# Nanobody substitutions against a Cyanovirin-N domain-containing protein

The target is a Cyanovirin-N domain-containing protein from Hypholoma sublateritium, and the sequence may be one domain of it.

Target sequence: MLVRNTFLALVVLAYGGGAASVPGVADVVAGSTAAASSNITALKEVGLNIFGIEIGSRNQATVAWDSSLNPCSHFVPVAQPGAYECGRRFTISRQEGFTLEGCGGNMVIHQNGRLWGRCVRAIGHFACTNSATISTRLHCQQ

Starting nanobody, numbered sequentially along the chain: QVQLVESGGGLVQVGGSLRLSCVVSGSDRPSNRMGWYRQAPGKRREMVADIFSPRFTLYAGSVKGRFTISRDNAKKTSYLQMNNVKPEDTGVYYCRLKDTRNYWGQGTQVTVSS

Co-folded model of the target and the binder:
Amino acid sequence: MLVRNTFLALVVLAYGGGAASVPGVADVVAGSTAAASSNITALKEVGLNIFGIEIGSRNQATVAWDSSLNPCSHFVPVAQPGAYECGRRFTISRQEGFTLEGCGGNMVIHQNGRLWGRCVRAIGHFACTNSATISTRLHCQQ
Amino acid sequence: QVQLVESGGGLVQVGGSLRLSCVVSGSDRPSNRMGWYRQAPGKRREMVADIFSPRFTLYAGSVKGRFTISRDNAKKTSYLQMNNVKPEDTGVYYCRLKDTRNYWGQGTQVTVSS
């Protein structure tokens, strides 16, 4: 169950139209309606492998998200603005224990102290709701 | 049922251009995310570009400014325009579709020659 424990669904309908956006910007969709055939898959999926994790900035804070999802509704915090961002634990898609490592050099992601994936520079901008932008900095993958 | 078919690969000279296409069949749903990845011999498959919607894209830093991803939802097709190619762009290029499941095409070879 991917979304166990959270009830939210808030979702949105996407609407484009953000206008004056930079390239690579995604708009947030309002609450979704439901239905998604989601069966998620229960598939969905306990134990689902996370293909990639992306790292970026939102309001100068460090944030991360599953690379398969829209960051605007799925980012999680990694570090507050100005804080050292490596070594801080964060959870992606209900899997715990991720940390960003290698600050100042070649960055990687560990999970529970073991190398999970390597990062490369990636560039994207997502204008989320009322121009709250998330800027991608890294794409990391196993 | 869902199938992704890449086309447009081939030999291209350094500094040249090539356009790859990926057609999705067997699905009536538009995907929220389509992408291109590449794999050189002996290396892991790496992200090249992703597109969430016609206006929102993500690029690996190594290709930004040279490659452009786009999509045509009516044709269920993603495109990767590769300009000013370099030898390090050589590899098998795979189309990716992420929906409730993660789907990959079989790949198309791009070879950049001097």
């Amino acid at each position: 169950m991917l979304v166990r424990n959270t009830f939210l669904a808030l979702v949105v309908l996407a609407y484009g139209g953000g206008a004056a956006s930079v390239p690579g910007v995604a708009d947030v969709v309002a609450g979704s309606t439901a239905a998604a055939s989601s069966n998620i898959t229960a598939l969905k999926e306990v134990g689902l492998n996370i293909f990639g994790i992306e790292i970026g900035s939102r309001n100068q804070a460090t944030v991360a998200w599953d690379s398969s999802l829209n960051p605007c509704s799925h980012f999680v915090p990694v570090a507050q603005p100005g804080a050292y961002e490596c070594g801080r634990r964060f959870t992606i898609s209900r899997q715990e224990g991720f940390t960003l490592e290698g600050c100042g050099g070649n960055m990687v992601i560990h999970q529970n102290g073991r190398l999970w994936g390597r990062c490369v520079r990636a560039i994207g901008h997502f204008a989320c709701t009322n121009s709250a932008t998330i800027s991608t900095r890294l794409h990391c993958q196993q | 049922q869902v199938q992704l078919v890449e086309s447009g690969g081939g030999l291209v000279q350094v500094g040249g251009s090539l356009r790859l296409s990926c057609v999705v069949s067997g699905s009536d749903r538009p995907s929220n995310r389509m992408g291109w990845y590449r794999q050189a011999p002996g290396k892991r498959r790496e992200m090249v570009a992703d597109i969430f919607s016609p206006r929102f894209t993500l690029y690996a830093g190594s290709v930004k400014g040279r490659f452009t991803i786009s999509r045509d939802n009516a044709k269920k097709t993603s495109y990767l325009q590769m300009n000013n190619v370099k030898p390090e762009d050589t590899g098998v290029y795979y189309c990716r579709l992420k929906d409730t499941r993660n789907y990959w095409g079989q790949g198309t070879q791009v070879t950049v020659s001097s």

All structures and binding outcomes here come from computed models of the complex, and none has been measured.

## The CDR1 and CDR2 contacts

R33W, in CDR1, is predicted to impair binding relative to the starting nanobody. The binder's Arg33 forms a salt bridge with target Glu54, hydrogen bonds to the backbone of target Ser67, and packs against Ser67 and Ser68. Tryptophan trades all this for contact with target Phe126. As the nanobody moves, its Phe52 loses Phe126 and its Leu58 loses target Ile123. A rigid, neutral ring seems a poor replacement for a flexible, positive hydrogen bond donor beside this polar loop.

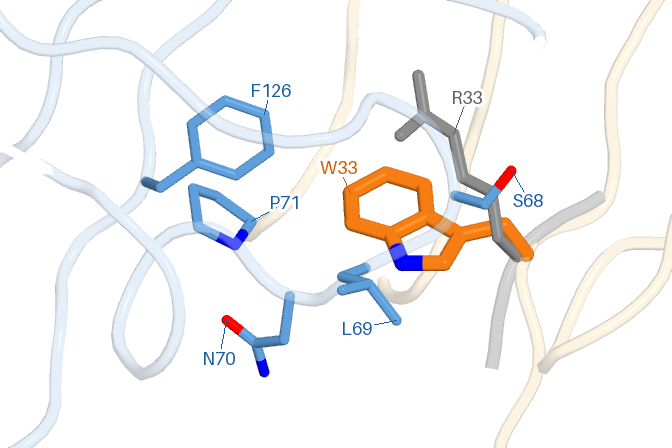
R33W near target Ser68, Leu69, Asn70 and Phe126, with the old binder laid onto the new pose, the old side chain gray, the new one orange and target residues blue. Throughout, dashed lines are the polar contacts of just the one model drawn; a bond that most other predictions lack is treated as absent in the text.

R33T gives a large predicted loss. The mutant has no reliable placement on the target, so its contacts cannot be read. Threonine is polar but short and uncharged, and it probably cannot reach the groups that arginine engages.

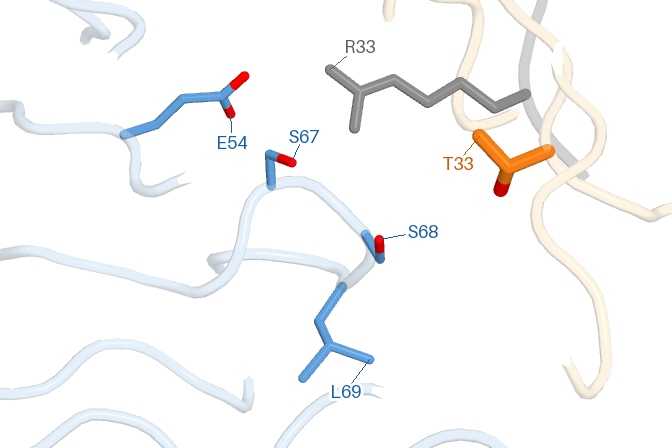
R33T with target Glu54, Ser67, Ser68 and Leu69.

R29Q, also in CDR1, is predicted to be tolerated, with essentially no change. Neither arginine nor glutamine holds a lasting contact with the target, although the nanobody sits somewhat differently. The starting sequence remains the current lead.

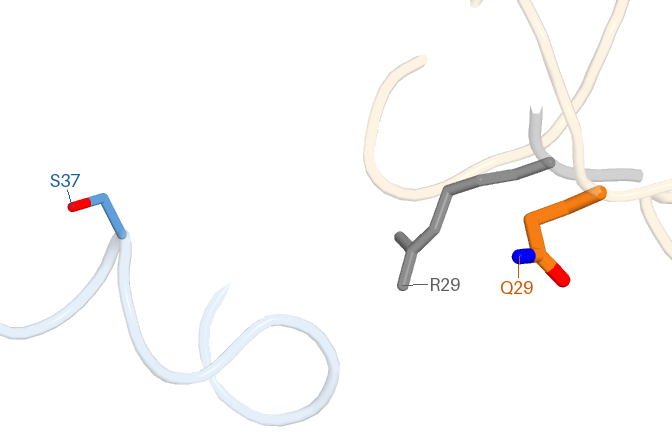
R29Q with target Ser37.

F56N, in CDR2, is computed to be favorable. The binder's Phe56 rests against target Val25, whereas Asn56 packs against target Phe126 and hydrogen bonds to the backbone of target Ala127. In the adjusted complex, binder Arg33 gains a hydrogen bond to the backbone of target Leu69, and binder Thr57 pairs its backbone with that of target His125. Binder Phe52 loses its contact with Phe126. The small amide may let CDR2 settle along this target strand, whose backbone offers polar partners that a phenyl ring cannot use. This mutant becomes the current lead.

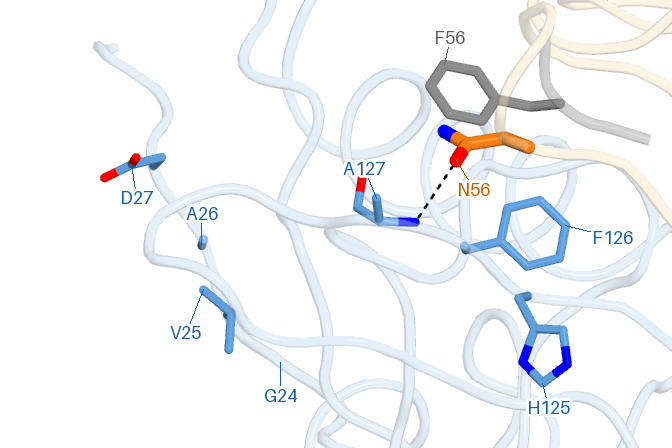
F56N with target Val25, His125, Phe126 and Ala127 among the residues drawn.

With R55Y at the neighboring CDR2 position, the nanobody is expected to be a weaker binder than the current lead. Arginine and tyrosine both only graze target His125. The binding orientation changes, but the contacts do not explain the result.

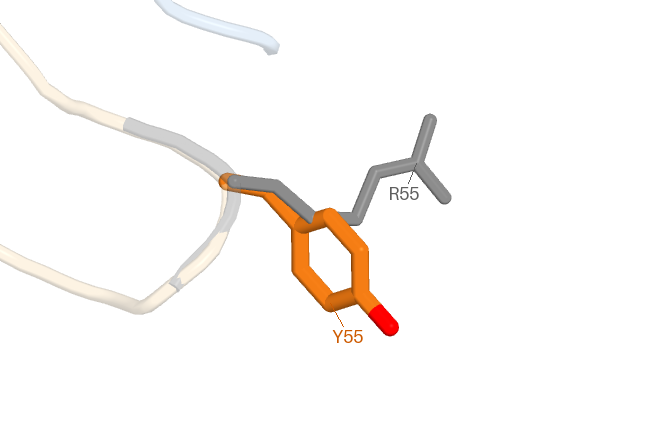
R55Y, with the old binder laid onto the new pose and no target residue close enough to draw.

## CDR3 and the strand-facing side of CDR2

R96G, in CDR3, is computed to be neutral. Binder Arg96 lies against target Phe51, and glycine, having no side chain, gives up that contact. The nanobody also repositions and loses the backbone bond between its Thr57 and target His125. Neither interaction appears essential in this background, and the current lead is unchanged.

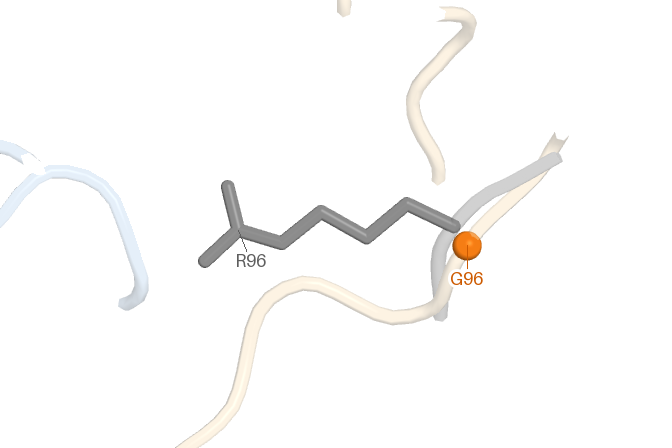
R96G, with the old binder laid onto the new pose and no target residue near enough to show.

Y59W, in CDR2, is predicted to be damaging. Binder Tyr59 makes a backbone-to-backbone hydrogen bond with target Ile123, and Trp59 keeps it while the nanobody shifts. That contact therefore does not account for the outcome. One possibility is that the larger ring disturbs how this segment lies against the target strand.

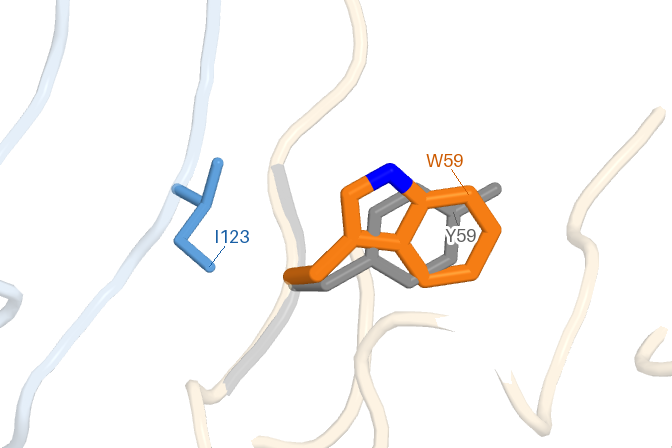
Y59W with target Ile123, the old binder laid onto the new pose.

R33W, now in the F56N background, is again computed to be unfavorable. Here binder Arg33 has the salt bridge to target Glu54 and hydrogen bonds to the backbones of target Ser67 and Leu69. Tryptophan once more exchanges these for packing on target Phe126, and the complex rearranges. The repeat suggests that an aromatic contact does not make up for lost polar anchoring at this position.

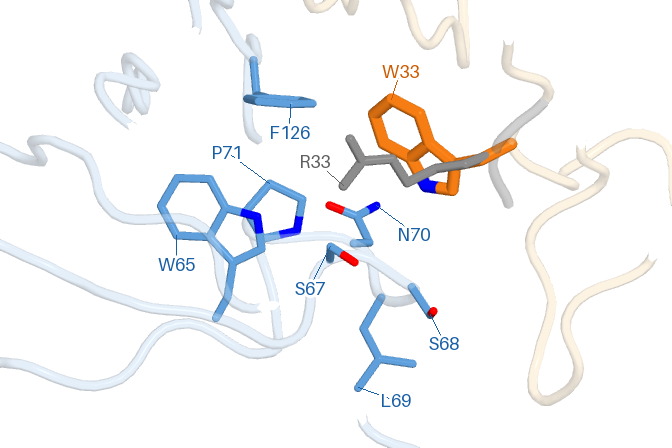
R33W with target Trp65, Ser67, Ser68, Leu69 and Phe126 among the residues drawn.

L58F, in CDR2, is predicted to impair binding severely. Binder Leu58 fits against target Ala122, Ile123 and Thr136, while the phenylalanine mutant yields no dependable model of the complex. Both side chains are hydrophobic, so size and shape are the likelier problem. A broad ring may not fit where the nanobody's backbone runs so close to the target's.

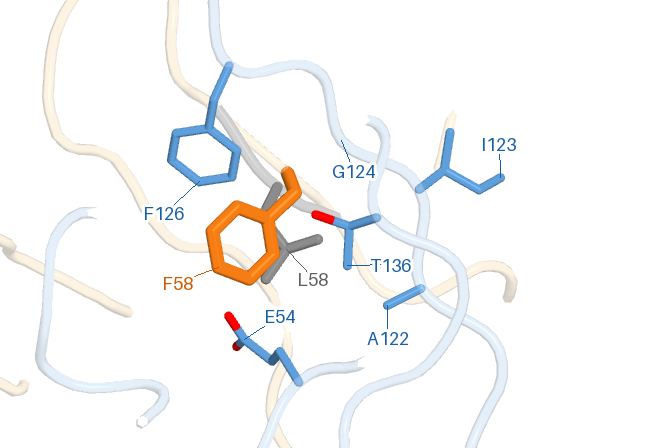
L58F laid onto the earlier design's pose, with target Ala122, Ile123, Gly124, Phe126 and Thr136 among the residues drawn.

R96F leaves predicted binding about where it is. Phenylalanine takes over the binder arginine's packing against target Phe51, and with the accompanying movement, binder framework residue Tyr37 gains a hydrogen bond to target His139. Arginine, glycine and phenylalanine all fare alike, so position 96 appears permissive despite touching the target. The current lead keeps Arg96.

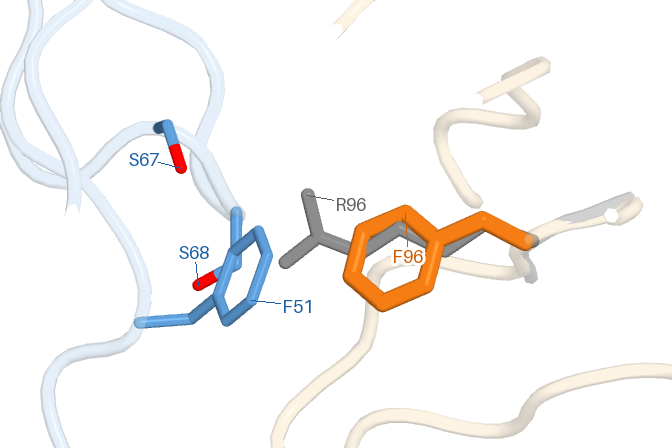
R96F with target Phe51, Ser67 and Ser68.

N102H, in CDR3, brings a predicted gain. Binder Asn102 only brushes target Phe51, and after the nanobody resettles, His102 is in similarly faint contact with target Asn49 and Ser68. The imidazole may suit this polar edge, but such light contacts offer no firm explanation. The substitution is carried forward, making F56N+N102H the current lead.

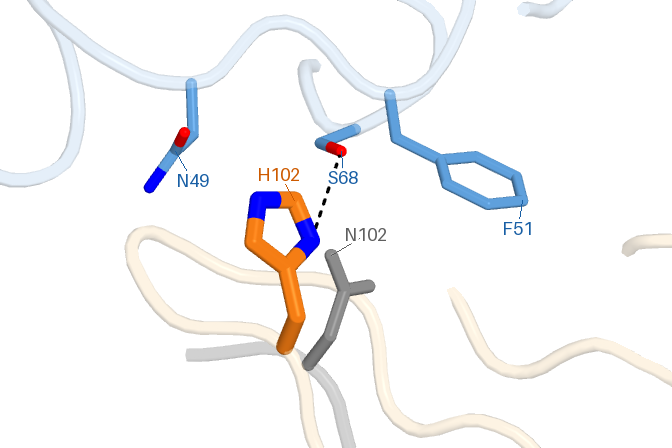
N102H with target Asn49, Phe51 and Ser68.

## Around the Ile123 strand and the Ser67 loop

T57H, in CDR2, is predicted to make no appreciable difference. In the current lead, binder Thr57 only skims target Ile123, Gly124 and His125, whereas His57 forms a backbone-to-backbone hydrogen bond with His125. A close approach between like charges, binder Arg44 and target Arg118, also disappears. Both changes look helpful on paper, yet they bring no computed advantage, and Thr57 stays.

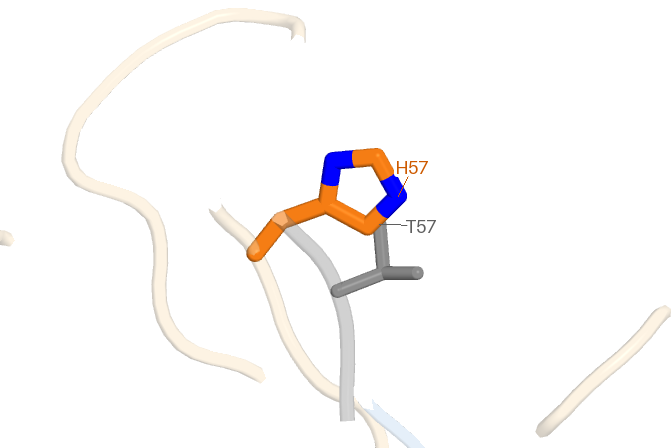
T57H, with no target residue close enough to be drawn.

R33K is predicted to be tolerated, on a par with the current lead. Lysine keeps the hydrogen bond to the backbone of target Ser67 but loses arginine's salt bridge with target Glu54 and its bond to target Leu69. The nanobody moves, and its Phe52 comes off target Asn70. The salt bridge thus seems dispensable. What arginine and lysine share, and tryptophan and threonine lack, is a long, positive side chain able to reach the loop backbone. Arg33 is retained.

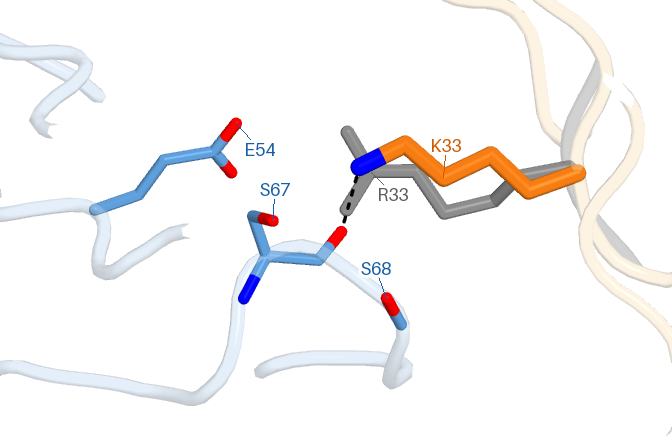
R33K with target Glu54, Ser67 and Ser68, the old binder laid onto the new pose.

Y59W, repeated in the F56N+N102H background, produces a large predicted loss. The backbone bond from binder position 59 to target Ile123 again survives, but this time the displacement also takes binder Leu58 off Ile123. This fits the idea that the bulkier ring unsettles the segment, though the contacts explain the size of the effect only in part.

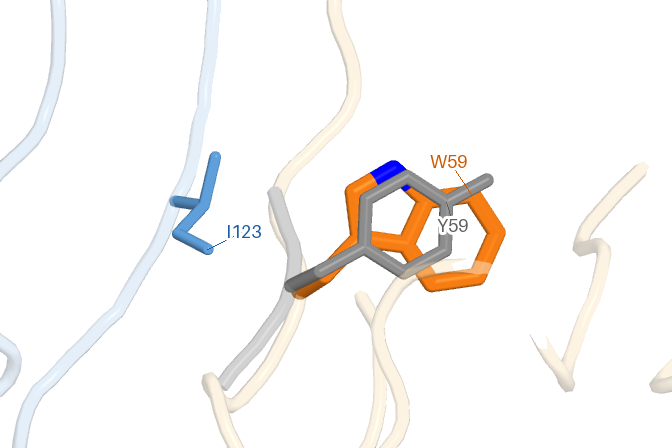
Y59W with target Ile123.

R101E, a charge reversal in CDR3, is computed to be neutral. Binder Arg101 has only a glancing contact with target Glu45, and in the shifted complex Glu101 has no persistent partner. The two residues are probably too loosely associated in this background for charge to matter much. The current lead keeps its arginine.

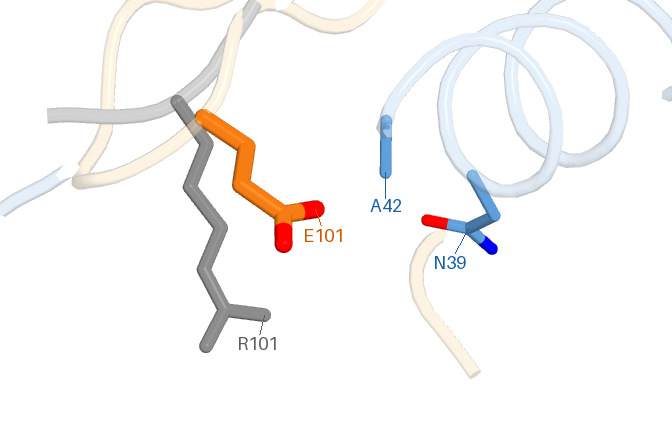
R101E with target Asn39 and Ala42, the old binder laid onto the new pose.

The CDR3 mutant K98Y is expected to be a weaker binder. Binder Lys98 hydrogen bonds to the backbone of target Ser67 and packs against target Ser68. Tyrosine keeps the packing but loses the hydrogen bond, and the nanobody changes position. As at position 33, the loop seems to prefer a flexible, positive donor to an aromatic ring.

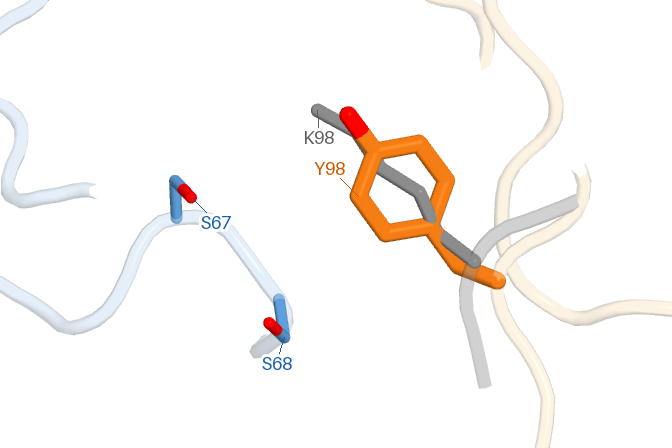
K98Y with target Ser67 and Ser68, the old binder laid onto the new pose.

L58V is predicted to improve binding. Binder Leu58 packs against target Ala122, Ile123 and Thr136, while Val58 keeps Thr136 and exchanges the others for target Gly124 and Phe126. Valine is compact and well suited to an extended backbone, and it may nest more comfortably over the glycine. Together with L58F, this suggests a hydrophobic site with little spare room. The substitution is carried forward.

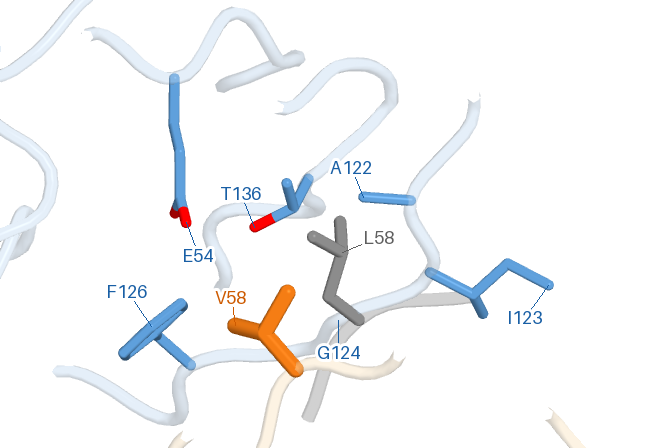
L58V with target Ala122, Ile123, Gly124, Phe126 and Thr136 among the residues drawn.

## The assembled interface

The best design overall is F56N+L58V+N102H. It is expected to be a much stronger binder than the starting nanobody, and its interface is modelled with confidence.

Final sequence: QVQLVESGGGLVQVGGSLRLSCVVSGSDRPSNRMGWYRQAPGKRREMVADIFSPRNTVYAGSVKGRFTISRDNAKKTSYLQMNNVKPEDTGVYYCRLKDTRHYWGQGTQVTVSS

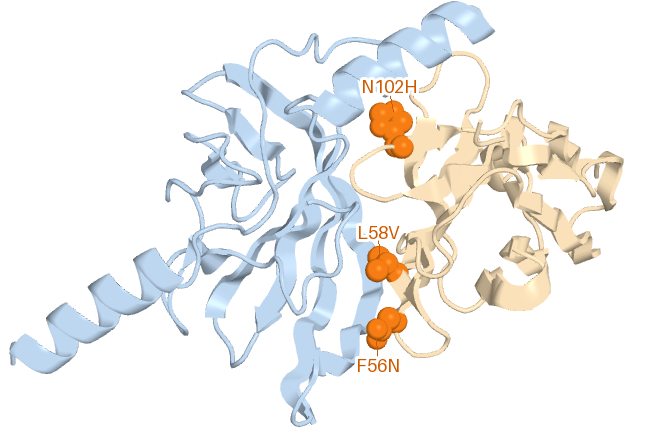
The whole final complex, with the target pale blue, the binder pale orange and the side chains that differ from the start as orange spheres.

The predictions favor a binder that lies closely along the target strand from Arg121 to Ala127. In the final model, the backbones of binder Tyr59 and Gly61 pair with those of target Ile123 and Arg121, while binder Phe52, Asn56 and Val58 gather around target Phe126. A small amide is preferred to phenylalanine at binder position 56, a compact aliphatic side chain is best at 58, and tyrosine is preferred at 59.

At the target loop from Ser67 to Asn70, the predictions favor long, positive side chains: arginine or lysine at binder position 33, and lysine at 98. In the final model, Arg33 bonds to the loop backbone without its salt bridge to target Glu54, and Lys98 packs against target Ser68. Nearby, histidine is favored over asparagine at binder position 102, for reasons that remain unclear.

Binder Tyr37, Arg96 and Trp104 cover target Phe51, although position 96 accepts very different residues. Binder Arg101 forms a salt bridge with target Glu45 in the final model, a background in which it is not varied. Binder positions 29 and 57 tolerate the substitutions tried.

The changes to avoid, according to the predictions, are aromatic rings in place of the binder's basic residues at 33, 55 and 98, a short side chain such as threonine at 33, and added bulk at 58 or 59.